The target is a protein containing a response regulator receiver domain, and the sequence used here may cover just one domain. Its binding site consists of a strand and the helices and loops around it.

Target sequence: MHRCQSDQYKRHFTSSLFSAYAKQPDAFDLVITDQTMPGLTGTQLAERILKIDPNQPIILCTGFSELVSEEKAKAMGIRILALKPINMHQLSLLIREALIA

Starting minibinder, 79 residues: QKIIKGEAKAPKNYSTVTTTNKDDSIEVVILKNGKPLEDSTMLIPAELFKKKGDEIRIILFFEDPDNEPKPVTFIFRYQ

A model of the two together, with the target as the first chain:
Amino acid sequence: MHRCQSDQYKRHFTSSLFSAYAKQPDAFDLVITDQTMPGLTGTQLAERILKIDPNQPIILCTGFSELVSEEKAKAMGIRILALKPINMHQLSLLIREALIA
Amino acid sequence: QKIIKGEAKAPKNYSTVTTTNKDDSIEVVILKNGKPLEDSTMLIPAELFKKKGDEIRIILFFEDPDNEPKPVTFIFRYQ
């Protein structure tokens, strides 16, 4: 198994987003992510995060998606699915809801 | 009455502006090249902080059509 070279390619493609989280997974009380991002979607990022910590609060923000229903997001372990546009008051309520222990 | 200090770490093209509202909530705006991003404003309610020394840490991943996306991280501390 050629871990260095294989890991290097995987790290370059996927690690700019996930590696920022994975370097200190205990450091974050809340993850907020857009669904549409180049290279790695918000649901793909959330899936990887939740493998490390199944209880990590995650807010997933999406504009339109018939592929990301509230039921599917909940089954993945995503705490809140938020539909854009989100005004500042709504986001405040969602942040509070996500962080209630 | 609560004094909540916010700090952010953002990519080079980005900066953040934090403002304390009259109700002690913290408004955070992310700027790209000096211009506010739509959809990147956050409001952190003061009631999330119960005792001095409490911290809340948030990592934000968002779309950037001009660059490979990089997160912004925030630390808020009840002074």

At the start, the binder's fifth strand pairs with target D29 to D34 through backbone hydrogen bonds. Its fourth strand and adjoining loops meet the target helix spanning M88 to L99, while its sixth strand lies by target L17 and A20. All structures here are computed, and every verdict on binding is a prediction from a modeled interface, not a measurement. Each round makes one or more swaps in the parent, the best design so far.

In round 1, E63K is expected to leave binding about as is. Glutamate and lysine at this fifth-strand position both touch target T36 and make a backbone hydrogen bond to target D34, so the charge reversal preserves the contacts. The swap is not kept.

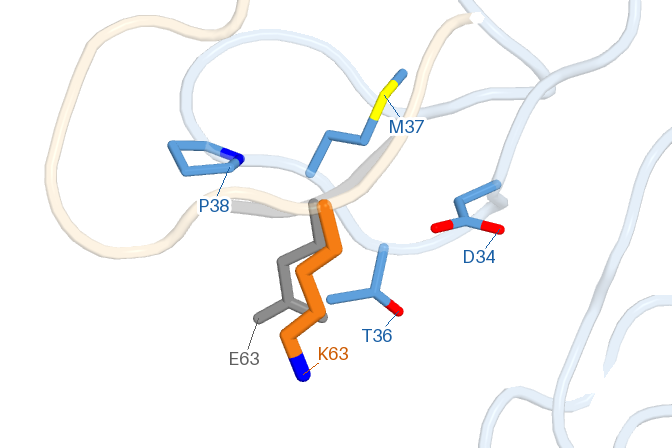
E63K near target D34, T36, M37 and P38, with the old side chain gray, the new one orange and target residues blue. Each close-up shows one of several predicted models, with close polar atoms joined by dashes; the text goes by what most predictions agree on, which may be fewer bonds.

In round 2, the binder bearing I44L is predicted to underperform the parent. On the fourth strand, leucine rests against target I95, which isoleucine only grazes. Elsewhere the binder gains contacts with target D29, P38 and I100, but its E63 loses target T36 and the hydrogen bond to D34. Those losses may outweigh the extra packing, and I44 stays.

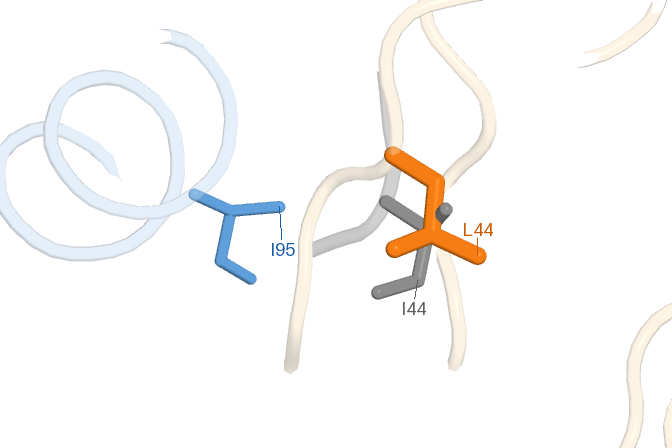
I44L beside target I95.

The P45I mutant of round 3 is predicted to bind less avidly than the parent. This loop residue trades target S92 for R96, and binder E63 loses touch with target T36. The contacts offer no clear cause, though a bulky branched side chain may suit the loop poorly. Proline is retained.

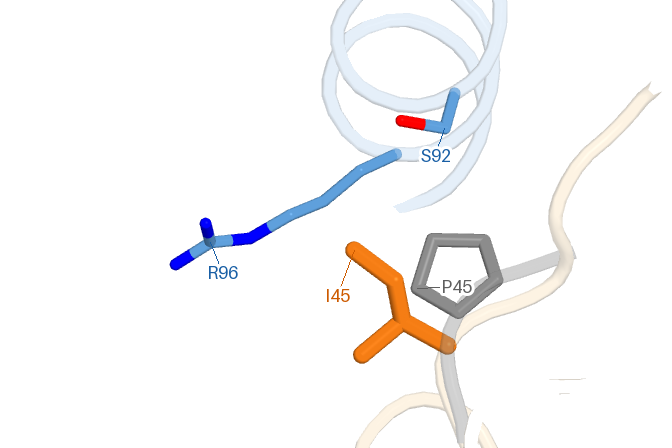
P45I with target S92 and R96.

In round 4, I59F+F62Y+K70R is expected to weaken binding greatly. Binder F59 keeps the strand pairing and additionally reaches target A20. Binder positions 62 and 70 lose their faint target contacts, P69 leaves target L17, and E63 leaves target T36. The larger ring at 59 might displace its neighbors, but no swap is isolated, and all are dropped.

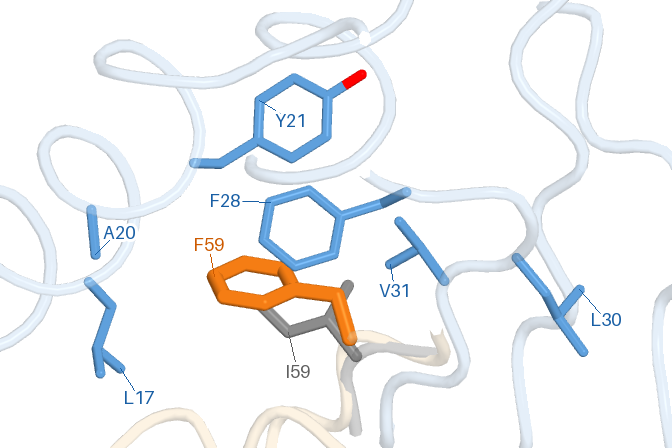
I59F among target L17, A20, Y21, F28, L30 and V31.

In round 5, the binder bearing E47D+E55M+F62Y is modeled to perform like the parent. The shorter aspartate keeps the loop's salt bridge to target R96 while giving up packing against it. M55 and Y62 remain marginal to the interface, and binder R57 gains hydrogen bonds to target D26 and A27 and a salt bridge to D29. With no net benefit, the parent stands.

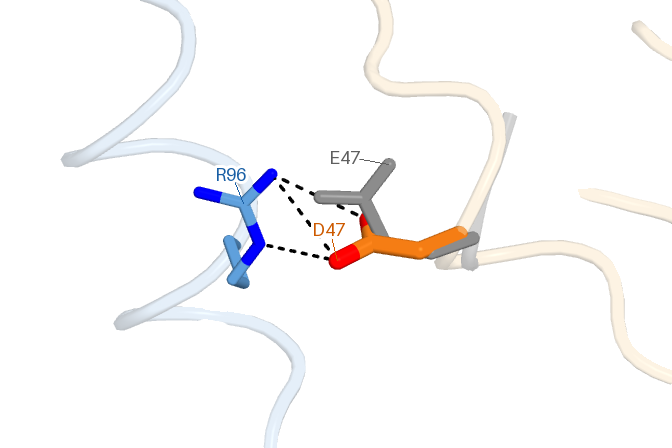
E47D beside target R96.

Round 6's E47L+F61T+D64F mutant is predicted to bind far less avidly than the parent. Binder L47 reaches target I100 but cannot form the salt bridge to R96. On the fifth strand, F61 nestles among target L17, V31, T33, M37 and L45. The small, polar threonine hydrogen-bonds to T33 but loses V31, L45 and the backbone pairing with D34. Binder position 64 makes no stable contact either way. Lost hydrophobic packing and charge pairing are both plausible causes, and the set is discarded.

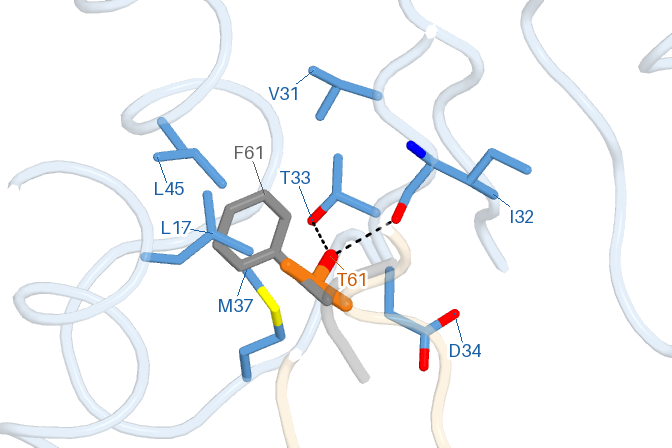
F61T among target L17, V31, I32, T33, D34, M37 and L45.

In round 7, P69A is expected to improve binding. Proline on the sixth strand contacts target L17 and P38, whereas alanine contacts L17 and M37. Removing the ring may let the strand settle more comfortably against this hydrophobic patch. This design becomes the parent.

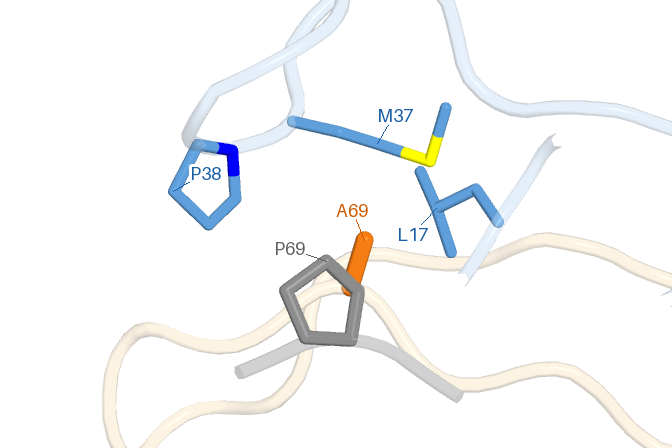
P69A with target L17, M37 and P38.

In round 8, the binder bearing E63K is predicted to outperform the new parent, and it is carried forward. Lysine keeps the backbone hydrogen bond to target D34 and adds packing against M37 and P38, presumably through its long aliphatic stem. The same swap is neutral in round 1, so its value appears to depend on binder A69, which touches the same target loop.

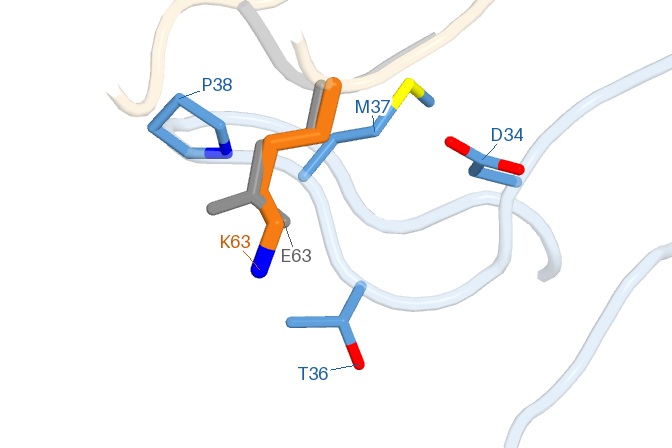
E63K with target D34, T36, M37 and P38.

The E27W+R57M+A69G mutant of round 9 is predicted to bind far less avidly than the parent. In the parent, E27 touches target M88, R57 lies against target A27 and F28 while pairing with D29 and L30, and A69 meets target L17, M37 and P38. The variant cannot be placed reliably on the target, so no particular lost contact can be blamed. It is set aside.

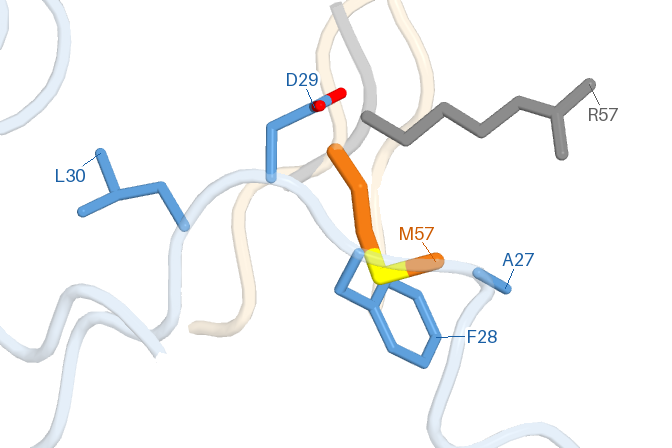
R57M, overlaid on the parent's pose, near target A27, F28, D29 and L30.

In round 10, T41G+M42I+P71F is expected to improve binding. Glycine loosens the loop's contact with target M88, while binder position 42 moves from target L91 to I95, which binder I44 now also engages. F71 touches target A20 as proline does. Binder L48 and I59 lose target L99 and Y21, respectively. Better hydrophobic cover of I95 may help, but the credit belongs to the set, and all three swaps are kept.

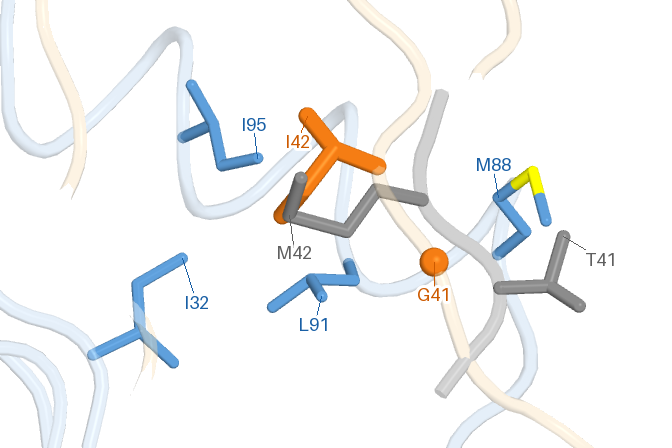
M42I and T41G near target I32, M88, L91 and I95.

In round 11, the binder bearing F62D is predicted to fall far short of the parent. Phenylalanine only brushes target D34 and M37. Aspartate contacts M37 but puts a negative charge beside D34, and neighboring binder K63 loses both its hydrogen bond to D34 and its contact with M37. Charge repulsion is the likely cause, suggesting that even a marginal position can do harm. F62 stays.

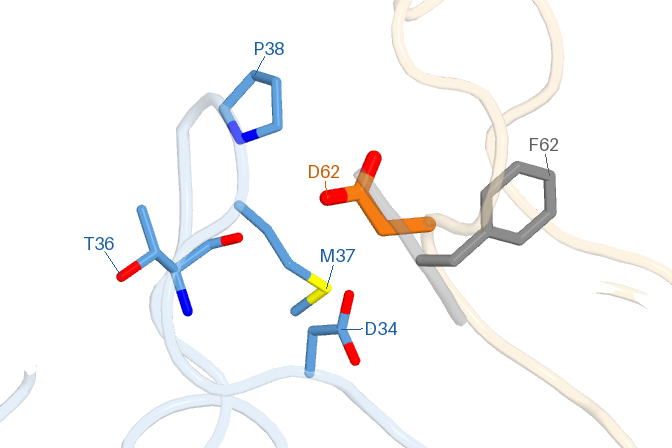
F62D near target D34, T36, M37 and P38.

Round 12's I58L mutant is predicted to bind much as the parent does. Leucine on the fifth strand keeps target L30 but loses I32, and binder I42 slips off target I95. A similarly sized hydrophobic side chain seems adequate here, though it is not adopted.

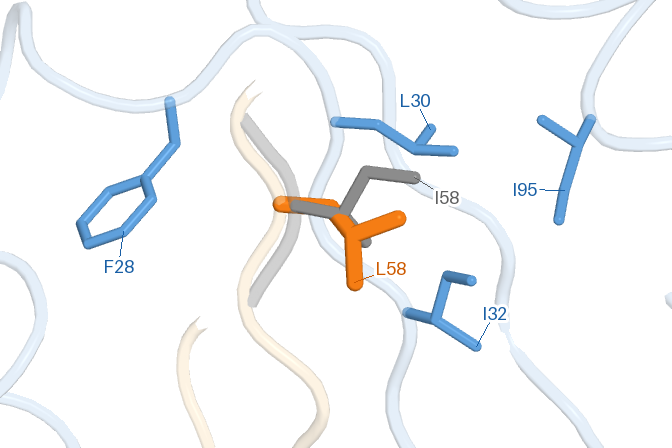
I58L with target F28, L30, I32 and I95.

In round 13, I56E is expected to weaken binding sharply. The parent's isoleucine, on the fifth strand, leans on target L99, while the variant has no dependable bound arrangement. A carboxylate probably fares badly against that leucine and near acidic target D29. The parent is unchanged.

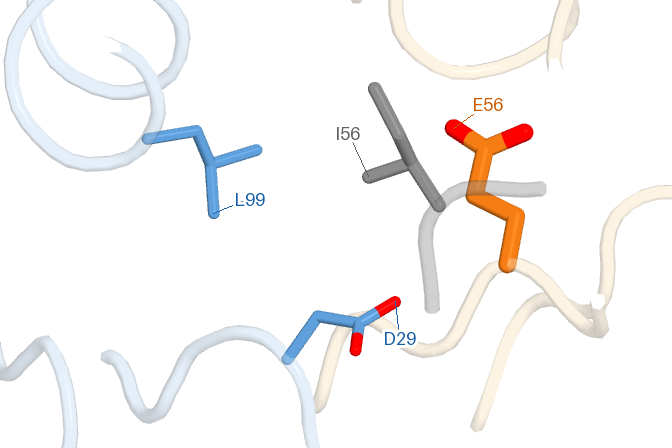
I56E with target D29 and L99.

In round 14, the binder bearing E27T is modeled to match the parent. Both side chains reach target M88 from the third strand, so the charge appears dispensable. Binder I42 again loses target I95 without evident cost, and E27 remains.

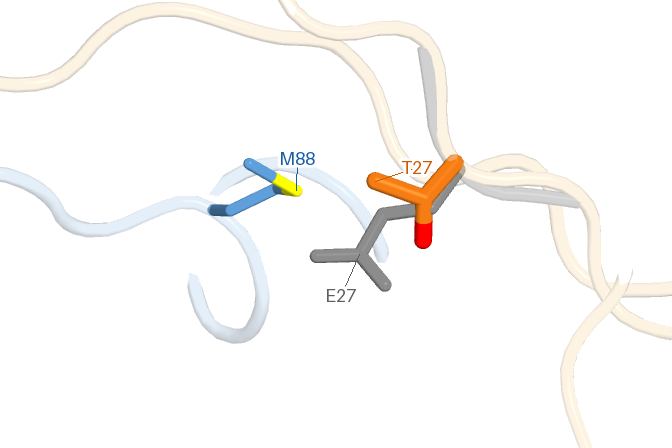
E27T beside target M88.

The P45S mutant of round 15 is predicted to bind about as avidly as the parent, which stays. Serine gives up the contact with target S92, and binder I44 loses target I95. Proline thus seems inessential, and the setback in round 3 may reflect isoleucine's shape, although the parents differ.

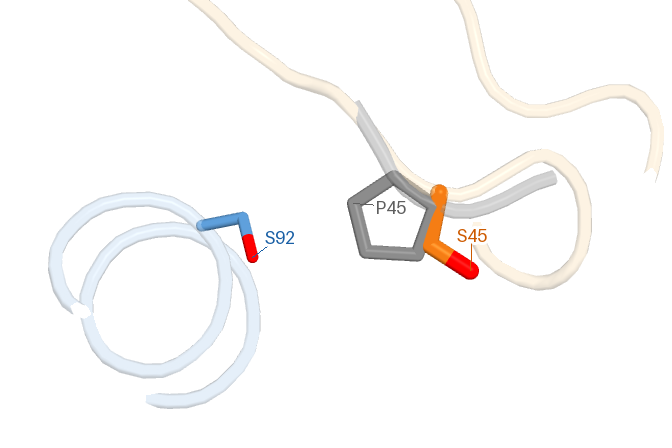
P45S beside target S92.

In round 16, E27F+L43R+I44Q is expected to weaken binding greatly. In the parent, these positions face the target helix, E27 at M88, L43 at M88 and S92, and I44 at I95. No trustworthy complex emerges for the variant. Putting charged and polar groups on the hydrophobic fourth strand is a plausible cause, but E27F may contribute too. None is kept.

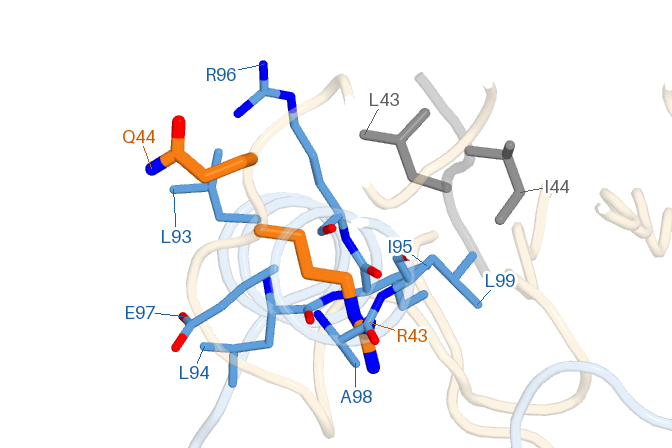
L43R and I44Q, overlaid on the parent's pose, near target L93 to L99.

The best design overall comes from round 10. It carries T41G+M42I+E63K+P69A+P71F and is predicted to bind far better than the start, with a confidently modeled interface.

Final sequence: QKIIKGEAKAPKNYSTVTTTNKDDSIEVVILKNGKPLEDSGILIPAELFKKKGDEIRIILFFKDPDNEAKFVTFIFRYQ

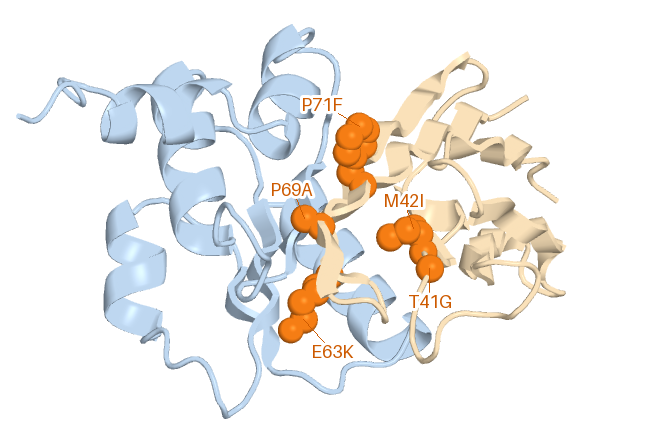
The whole final complex, with the target pale blue, the binder pale orange and side chains that differ from the start as orange spheres.

For this target, the predictions favor a binder strand that pairs with target D29 to D34 through positions 57, 59 and 61. That strand carries aliphatic side chains at 56, 58, 59 and 60, and a large hydrophobic ring at 61. Beside target M37 and P38, they favor a small alanine at binder 69 together with lysine at 63. Along the target helix, the best design offers hydrophobic residues at 42 to 44 and 48, plus an acid at 47 for target R96. Its G41 and F71 are supported only in combination with I42.

The predictions argue against negative charge at binder 56 or 62, leucine at 44 and isoleucine at 45. More tentatively, since the evidence comes from combined swaps, they discourage a small polar residue at 61, extra bulk at 59, and charged or polar side chains at 43 and 44.